The target was an IS110 family transposase from Enterobacteriaceae, and the binder was a nanobody; residues are numbered sequentially along each chain.

Target sequence: MTVYIGIDIARRKFDAAELCDGAYRCKTFENTPAGFTALYNWLKADSIPDIHVCLKATGNYGTALATFLYEKNLKVSVVNPARIKGFAASELTRTKTDKADSRLIARFCKAAQPDPWRPVPAPSENFRL

Starting binder sequence: EVQLQASGGGFVQPGGSLRLSCAASGATFGYYLMGWFRQAPGKEREFVSAITSGSIETHYYADSVKGRFTISRDNSKNTVYLQMNSLRAEDTATYYCAWIEVGFFGIQYTYWGQGTQVTVSS

The predicted pose of the binder on its target:
């Protein structure tokens, strides 16, 4: 059983939607290290073994969270906003207005199965002016 | 918007030690590295050392300084330190603190502090 997490991130906070077996649970967290830990604990509370987290690559507001989740050994994918927008337009059933982009991102995560993301390593030779 | 204040340079004899400090202020969240580059007269600026901002600390060193320099950080002060031991004449340079913004798919931008002079001479 895989649980899919959609994260819609902003400067000060982020919304998470957990999609499991057609049902959602949602929560908002601060975009801070304390909020990252709170998210992790919230995800682990259900004791579900397979978690796939997807974030939209909007600016750099989500890089710290994505790295944190990767460092916790979670499967993390980072997705181009255009792919999310295209997915929303292509959904066959009329979706009730779901203003939480996090739910849309979670549905995309399940449907598209995007590849895992890894933080870019920074060896000495890659640090240029 | 990020601002860097570096200090700790000076004169030292070969074999001596110095400790550089760099405090960051402004927009200091996100995934980034802090570190040090140096530039000797007539040479290109070169990488010295960097440390990651994540919960897992990763330390990077140029080959020329491994075993002699140690980078560390104090998260409560948003400050990184470069302990430079066994200094050699070749370490003489202006040392620049760097705040390296990392996007999802690579380094996005590097913010530079003012240089601090390190001179190793008899």
């Amino acid at each position: 059983m895989t649980v899919y997490i959609g994260i819609d991130i902003a400067r000060r906070k982020f919304d998470a939607a957990e999609l499991c077996d057609g049902a959602y649970r949602c929560k908002t967290f601060e975009n801070t290290p304390a909020g990252f830990t709170a998210l992790y604990n919230w995800l682990k509370a259900d004791s579900i073994p397979d978690i796939h987290v997807c974030l939209k690559a909007t600016g750099n507001y989500g890089t710290a969270l994505a790295t944190f989740l990767y460092e916790k050994n979670l499967k993390v994918s980072v997705v181009n906003p255009a792919r999310i927008k295209g997915f929303a337009a292509s959904e066959l059933t009329r979706t009730k207005t779901d203003k939480a982009d996090s739910r849309l991102i979670a549905r995309f995560c399940k449907a598209a199965q995007p590849d895992p993301w890894r933080p870019v390593p920074a060896p000495s030779e890659n640090f240029r002016l | 918007e990020v601002q860097l204040q570096a200090s700790g340079g000076g004169f030292v004899q070969p074999g001596g030690s110095l400790r550089l400090s760099c405090a960051a202020s402004g927009a200091t969240f996100g995934y980034y590295l802090m570190g040090w580059f140096r530039q000797a007269p007539g040479k290109e600026r070169e990488f010295v050392s960097a440390i990651t901002s994540g919960s897992i600390e990763t330390h990077y060193y140029a080959d020329s300084v491994k075993g002699r320099f140690t980078i560390s950080r104090d998260n409560s002060k948003n400050t990184v330190y470069l302990q430079m031991n066994s200094l050699r004449a070749e370490d003489t340079a202006t040392y620049y603190c760097a705040w390296i913004e990392v996007g999802f798919f690579g380094i996005q931008y590097t913010y530079w502090g003012q240089g601090t002079q390190v001179t190793v001479s008899s």

Everything reported here, structures and outcomes alike, was computed by a model judging the modelled interface; nothing was measured.

The first candidate carried one replacement, Gly30→Asp, in the binder's first binding loop (CDR1). Gly30 had only grazed Thr63 and Ala64, on a helix of the target. With Gly30→Asp, binding was predicted to weaken greatly, and the starting design stayed the baseline. The new Asp30 had no confidently modelled position, so no contact could be read for it. A likely reason is that glycine has no side chain, and this spot had little use for a larger, charged one.

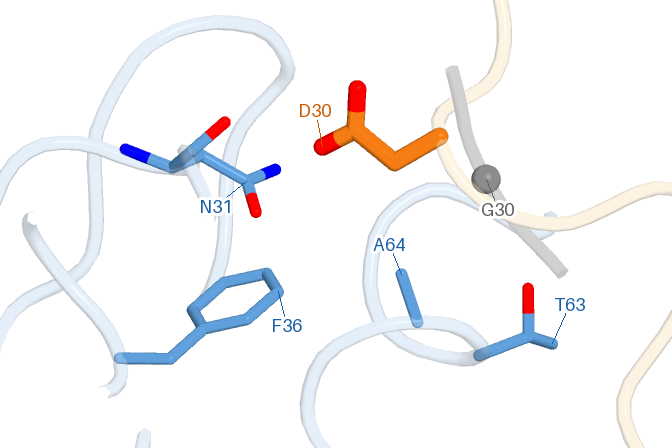
Gly30→Asp in close-up, with the old residue in gray, the new side chain in orange and the target's Asn31, Phe36, Thr63 and Ala64 in blue. The close-ups each come from a single predicted structure, whose polar contacts are dashed; some don't hold up in repeat predictions, and the text doesn't count them.

The second candidate made two replacements together, Phe29→Val in CDR1 and Ser55→Phe in the second binding loop (CDR2). The binder's Phe29 had only brushed the target's Arg11. Ser55 had hydrogen-bonded to the target's Glu71 through both its backbone and its side chain. The short version for Phe29→Val with Ser55→Phe: likely far better binding, by prediction. This design became the baseline. Val29 now packed against the target's Tyr61, while Phe55 lay against Phe68, Glu71 and Lys72 and kept its backbone hydrogen bond to Glu71. The binder's Ile56 also gained a backbone hydrogen bond to Glu71, and its Gln108 packed on Asn60. The larger aromatic surface at position 55 probably helped, but the two replacements were never separated, so neither can take the credit alone.

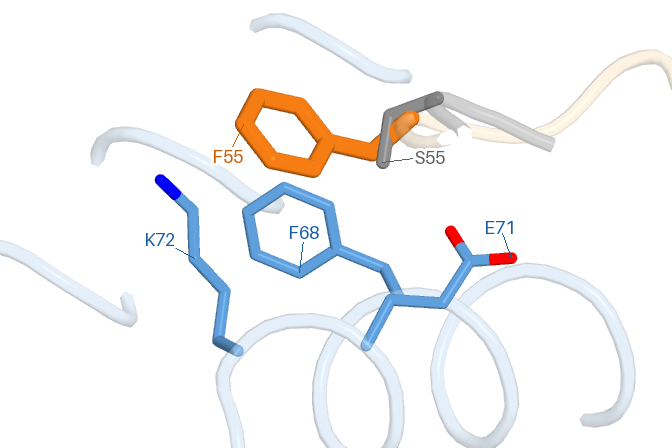
Ser55→Phe in close-up, with the target's Phe68, Glu71 and Lys72.

The third candidate returned to the binder's position 30 with Gly30→Leu. In the new baseline, Gly30 lightly touched the target's Asn60, Thr63 and Ala64. Against the baseline, Gly30→Leu was predicted to leave a far poorer binder, and it was not carried forward. Leu30 did find contacts, packing on the target's Thr32, Phe36 and Ala64, and the binder's Phe37 picked up Leu129. In exchange, Val29 lost Tyr61, and Tyr31 lost both its backbone hydrogen bond to Thr63 and its packing there. The bulk of leucine probably disturbed its neighbors; with aspartate also disfavored here, added size looked like the shared problem.

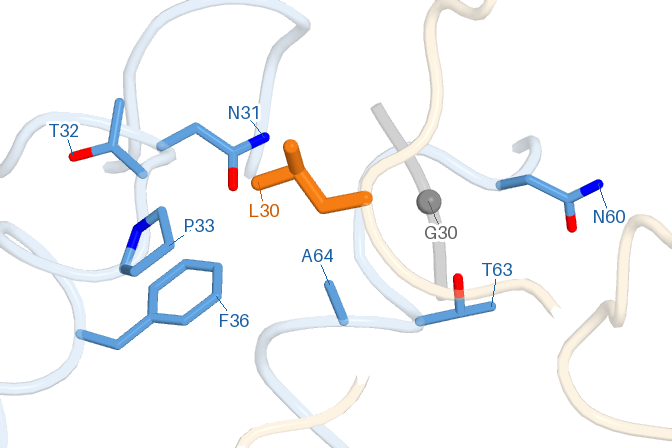
Gly30→Leu in close-up, with the target's Asn31, Thr32, Pro33, Phe36, Asn60, Thr63 and Ala64.

The fourth candidate tested Ile56→Leu in CDR2. Ile56 had packed on the target's Glu71 and hydrogen-bonded to it through its backbone. The Ile56→Leu variant was built from the baseline. Toward the target, it was predicted to be neither clearly stronger nor clearly weaker, and the baseline stayed as it was. Leu56 kept both contacts. The two side chains are equally greasy and nearly the same size, which would explain the small effect.

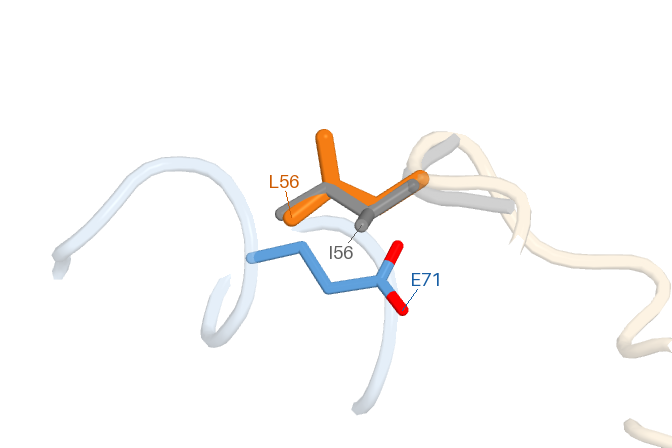
Ile56→Leu in close-up, with the target's Glu71.

The fifth candidate combined Gly30→Asp with Tyr31→Gln, neighbors in the binder's CDR1. Gly30 still only skimmed Asn60, Thr63 and Ala64. Tyr31 did more: it packed on the target's Thr63 and Thr67 and made a backbone hydrogen bond to Thr63. Note: Gly30→Asp with Tyr31→Gln was expected to weaken the complex with the target severely. The baseline was kept. Neither new residue could be placed with confidence. Losing the tyrosine ring may have hurt, but Asp30 had already fared badly alone in the starting design, so this pair could not show how much Gln31 added.

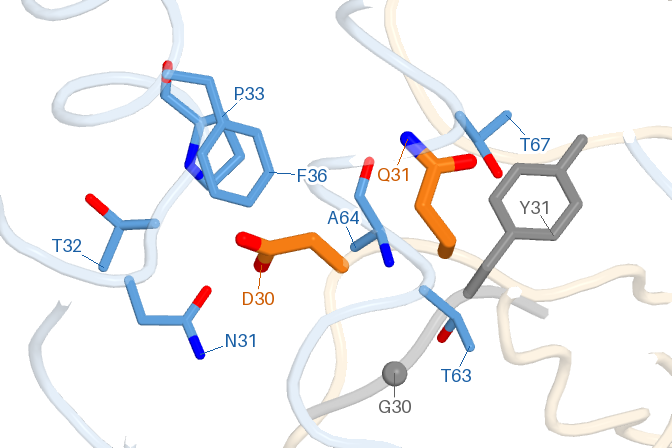
Gly30→Asp and Tyr31→Gln laid onto the earlier design's pose, with the target's Asn31, Thr32, Pro33, Phe36, Thr63, Ala64 and Thr67.

The sixth candidate changed position 31 by itself, with Tyr31→His. The tyrosine's contacts were those just described, with Thr63 and Thr67 on the target helix. With Tyr31→His, binding was predicted to weaken greatly, and the baseline did not change. Yet His31 kept the packing on both threonines and the backbone hydrogen bond to Thr63. Elsewhere, the binder's Phe37 gained Leu129 while Phe55 lost its packing on Glu71. The local contacts therefore did not account for the size of the drop; histidine's smaller, more polar ring may have suited the spot less well.

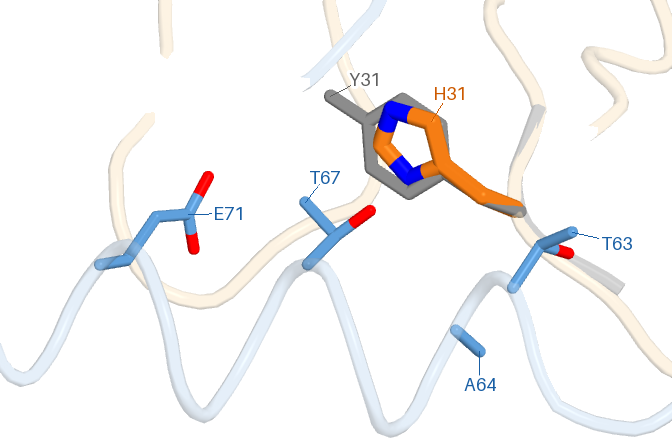
Tyr31→His in close-up, with the target's Thr63, Ala64, Thr67 and Glu71.

The seventh candidate introduced Leu33→Trp, also in CDR1. Leu33 had packed on a single target residue, Phe127, in a loop near the end of the chain. The short version for Leu33→Trp: likely better binding, by prediction, and a plain gain. It became the baseline. Trp33 reached Val120, Pro121, Ala122 and Pro123 as well as Phe127. The binder's Phe37 and Ile100 both gained packing on Leu129, although its Asp63 now sat close to the target's Glu125, which has the same charge. The probable reason for the gain is that a large aromatic side chain covered more of this greasy, proline-containing loop.

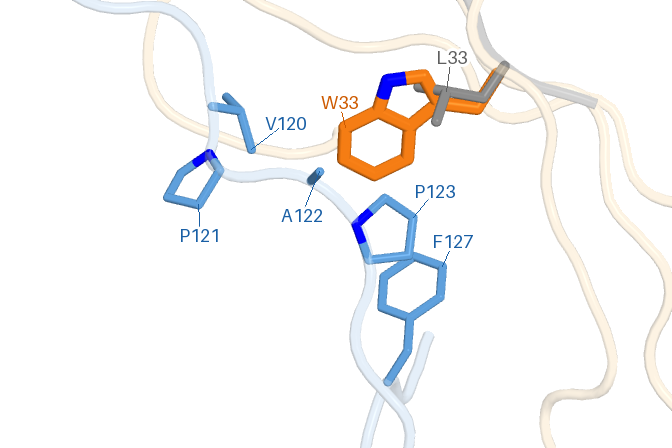
Leu33→Trp in close-up, with the target's Val120, Pro121, Ala122, Pro123 and Phe127.

The eighth candidate tried Ile56→Leu again, now alongside Trp33. The binder's Ile56 still packed on Glu71 and held it with a backbone hydrogen bond. Against the baseline, Ile56→Leu was predicted to leave the binder essentially unchanged, so it was not adopted. Leu56 again preserved both contacts, though the binder's Ile107 lost its packing on the target's Leu129. As before, the likeness of the two side chains probably explains the result.

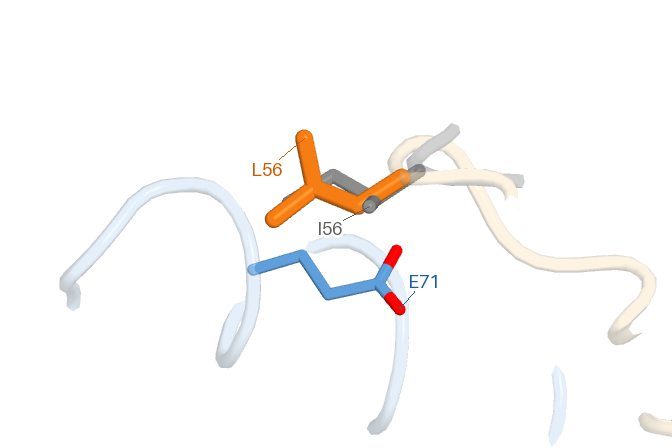
Ile56→Leu in close-up in the design carrying Trp33, with the target's Glu71.

The ninth candidate carried Val102→Gln in the third binding loop (CDR3). Val102 had packed on the target's Val120, greasy against greasy. The Val102→Gln variant was built from the baseline. Toward the target, it was predicted to be much the weaker binder, and the baseline stood. Gln102 only skimmed Asn60, Thr63 and Val120. The binder's Trp33 lost Val120 and Pro121, and Ile107 lost Leu129. A polar side chain was probably a poor partner for Val120.

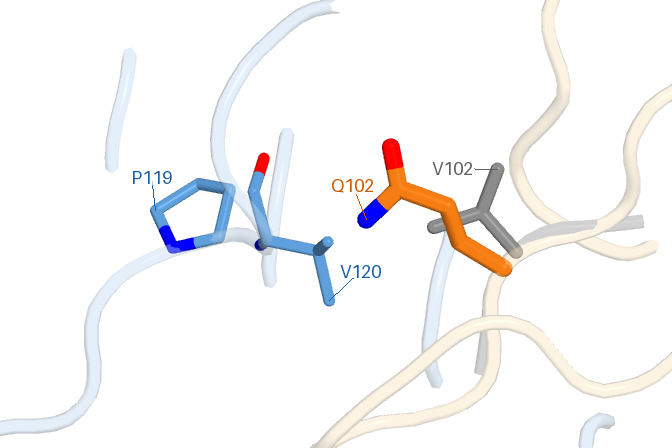
Val102→Gln in close-up, with the target's Pro119 and Val120.

The tenth candidate replaced the CDR2 phenylalanine, Phe55→Leu. In this baseline Phe55 packed on the target's Phe68 and Lys72, with its backbone hydrogen-bonded to Glu71. Note: Phe55→Leu was expected to leave the complex with the target about as strong as before. The baseline was retained. Leu55 kept the backbone hydrogen bond and packed on Glu71 and Lys72, but no longer on Phe68. Elsewhere the binder's Phe47 lost Pro123, Ile100 lost Leu129, and Asp63 was no longer close to Glu125. Leucine is smaller but still greasy, which may have been enough here.

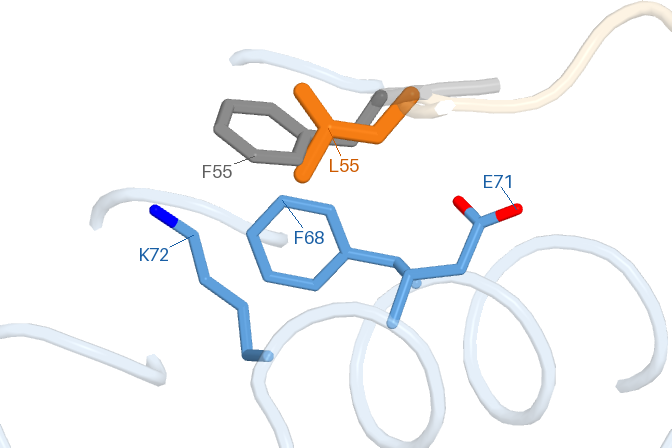
Phe55→Leu in close-up, with the target's Phe68, Glu71 and Lys72.

The eleventh candidate placed a charge in CDR3 with Gly106→Glu. Gly106 had made only slight contact with the target's Val120. With Gly106→Glu, binding was predicted to improve, again by a plain margin, and this design became the baseline. Glu106 also made only slight contact with Val120. The listed contacts did not explain the gain.

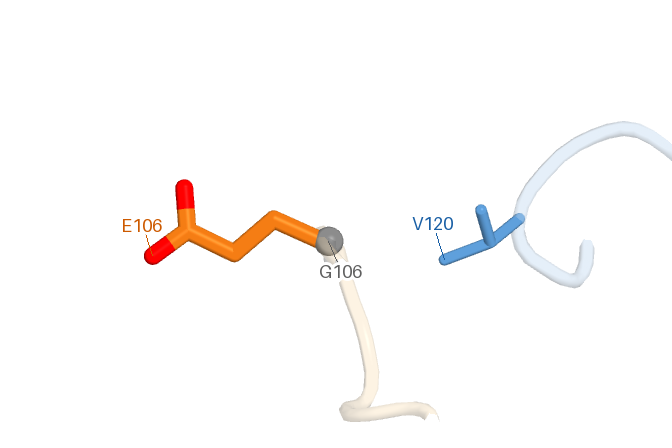
Gly106→Glu in close-up, with the target's Val120.

The twelfth candidate changed another CDR3 glycine, Gly103→Ser. Gly103 had lain lightly against the target's Asn60, Thr63 and Val120. The short version for Gly103→Ser: likely far worse binding, by prediction. The baseline was kept. Ser103 touched the same three residues just as lightly, so the contacts did not explain the drop. Even serine's small side chain may have been more than this spot could accept.

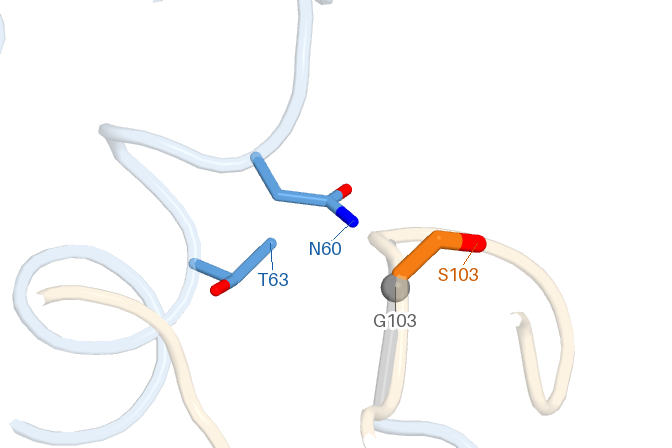
Gly103→Ser in close-up, with the target's Asn60 and Thr63.

The thirteenth candidate trimmed a CDR3 side chain with Ile107→Val. Ile107 had packed on the target's Phe127 and Leu129. Against the baseline, Ile107→Val was predicted to leave the binder much the same, and it was not carried forward. Val107 made only light contact with those two residues. Valine is only slightly smaller and just as greasy, which fits the small effect.

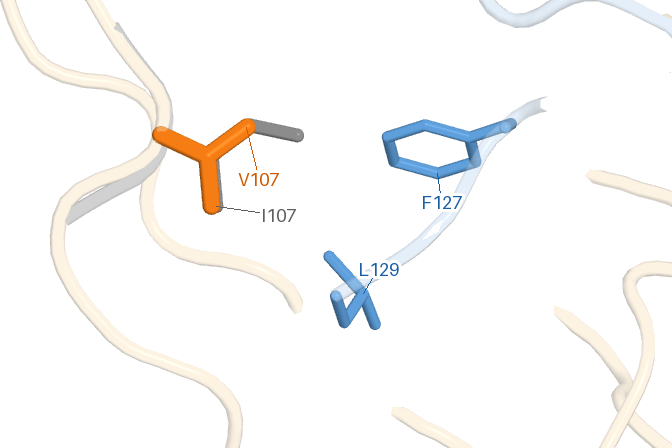
Ile107→Val in close-up, with the target's Phe127 and Leu129.

The fourteenth candidate repeated Tyr31→His, now with Trp33 and Glu106 present. The binder's Tyr31 still packed on Thr63 and Thr67 and made its backbone hydrogen bond to Thr63. The Tyr31→His variant was built from the baseline. Toward the target, it was predicted to be the weaker binder, by a plain margin, and the baseline held. His31 once more kept every listed contact, so these did not explain the loss. The swap to a smaller, more polar ring remained the likeliest reason.

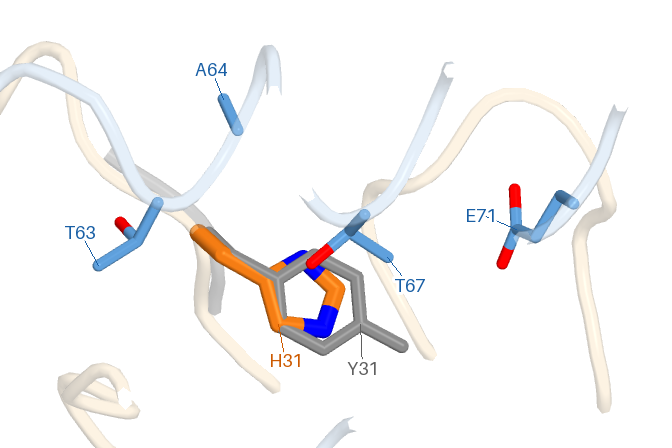
Tyr31→His in close-up in the design carrying Trp33 and Glu106, with the target's Thr63, Ala64, Thr67 and Glu71.

The fifteenth candidate tested Gln108→Asp in CDR3. Gln108 had barely met the target's Asn60. Note: Gln108→Asp was expected to leave the complex with the target about the same, and the baseline was not replaced. Asp108 packed on Asn60 and formed a hydrogen bond with it. Polar contact gained at this spot apparently counted for little overall.

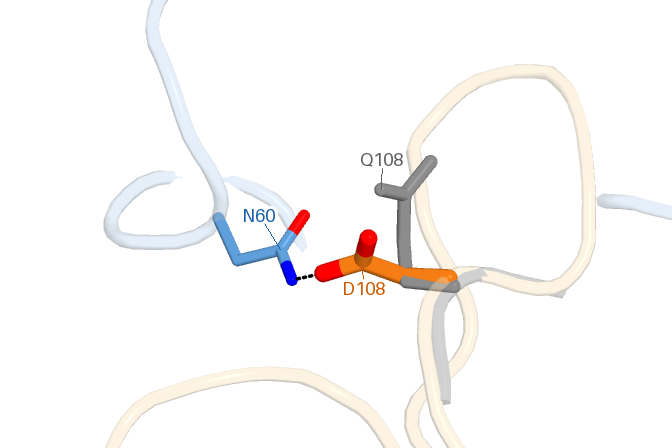
Gln108→Asp in close-up, with the target's Asn60.

The sixteenth candidate paired Tyr31→Leu in CDR1 with Ile100→Val in CDR3. Tyr31 had its usual contacts with Thr63 and Thr67, and Ile100 packed on the target's Phe127 and Leu129. With Tyr31→Leu and Ile100→Val, binding was predicted to weaken greatly, and neither was adopted. Leu31 kept the tyrosine's contacts, while Val100 had no steady contact with the target and the binder's Phe104 lost Ala66. The shorter valine may have left a gap, but the pair could not be separated.

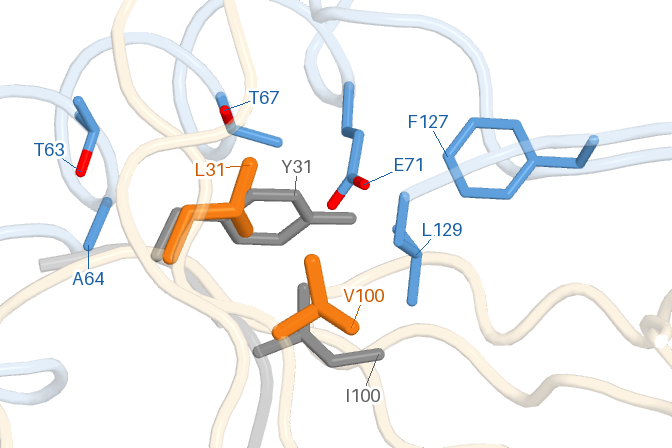
Tyr31→Leu and Ile100→Val in close-up, with the target's Thr63, Ala64, Thr67, Glu71, Phe127 and Leu129.

The seventeenth candidate joined Tyr31→Leu with Phe55→Leu. Tyr31 again contacted Thr63 and Thr67; Phe55 packed on Phe68 and Lys72, with its backbone bonded to Glu71. The short version for Tyr31→Leu with Phe55→Leu: likely far worse binding, by prediction. The baseline remained. Leu31 kept its predecessor's contacts, and Leu55 packed on Phe68, Glu71 and Lys72 with the backbone bond intact, but the binder's Trp33 lost Pro121. Since Phe55→Leu alone had changed little in an earlier baseline, the loss of the tyrosine ring was the likelier cause, though not a proven one.

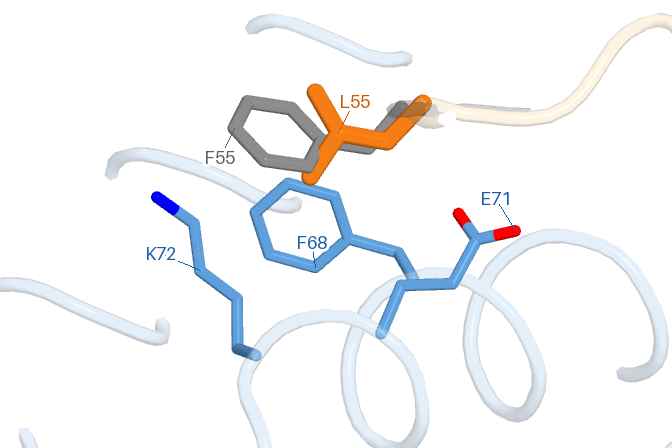
Phe55→Leu in close-up, from the candidate that also carried Tyr31→Leu, with the target's Phe68, Glu71 and Lys72.

The best design was therefore the one completed by Gly106→Glu, carrying Val29, Trp33, Phe55 and Glu106, and predicted to bind far better than the start.

Best binder sequence: EVQLQASGGGFVQPGGSLRLSCAASGATVGYYWMGWFRQAPGKEREFVSAITSGFIETHYYADSVKGRFTISRDNSKNTVYLQMNSLRAEDTATYYCAWIEVGFFEIQYTYWGQGTQVTVSS

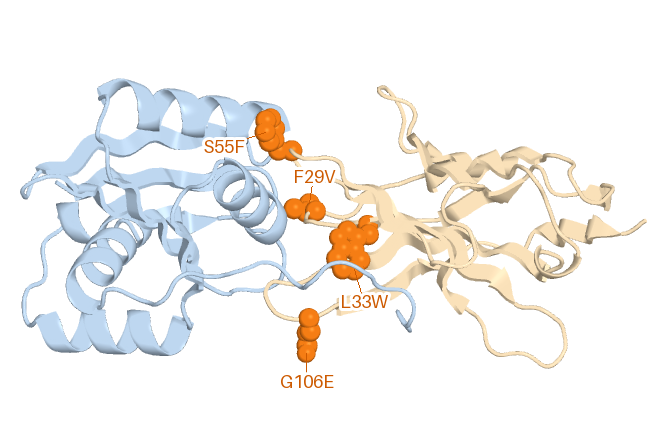
The whole final complex, with the target in pale blue, the binder in pale orange and the side chains that differ from the start as orange spheres.

The predictions favored a binder that offers this target broad, greasy and aromatic surfaces. At position 33, tryptophan suited the target's loop from Pro121 to Pro123 and nearby Phe127 better than leucine did. Around Phe127 and Leu129, the binder's Phe37, Ile100 and Ile107 supplied further greasy packing; position 107 tolerated valine, while Ile100→Val was tried only in a losing pair. Position 102 favored valine over glutamine against Val120. Phe104 packed into a pocket of contacts including Ala57, Thr63, Val78 and Trp117, but was never varied.

On the target's helix, tyrosine at position 31 was the safest choice beside Thr63 and Thr67: histidine was disfavored twice, and glutamine and leucine appeared only in losing pairs. At position 55, phenylalanine arrived in a winning pair and leucine did about as well, so a greasy side chain seemed to suffice near Phe68 and Lys72. Isoleucine and leucine were interchangeable at position 56, beside Glu71.

The predictions advised against adding side chains at Gly30 or Gly103, yet favored glutamate at position 106, so each glycine needed its own test. They also showed that keeping the same contacts does not guarantee the same predicted binding.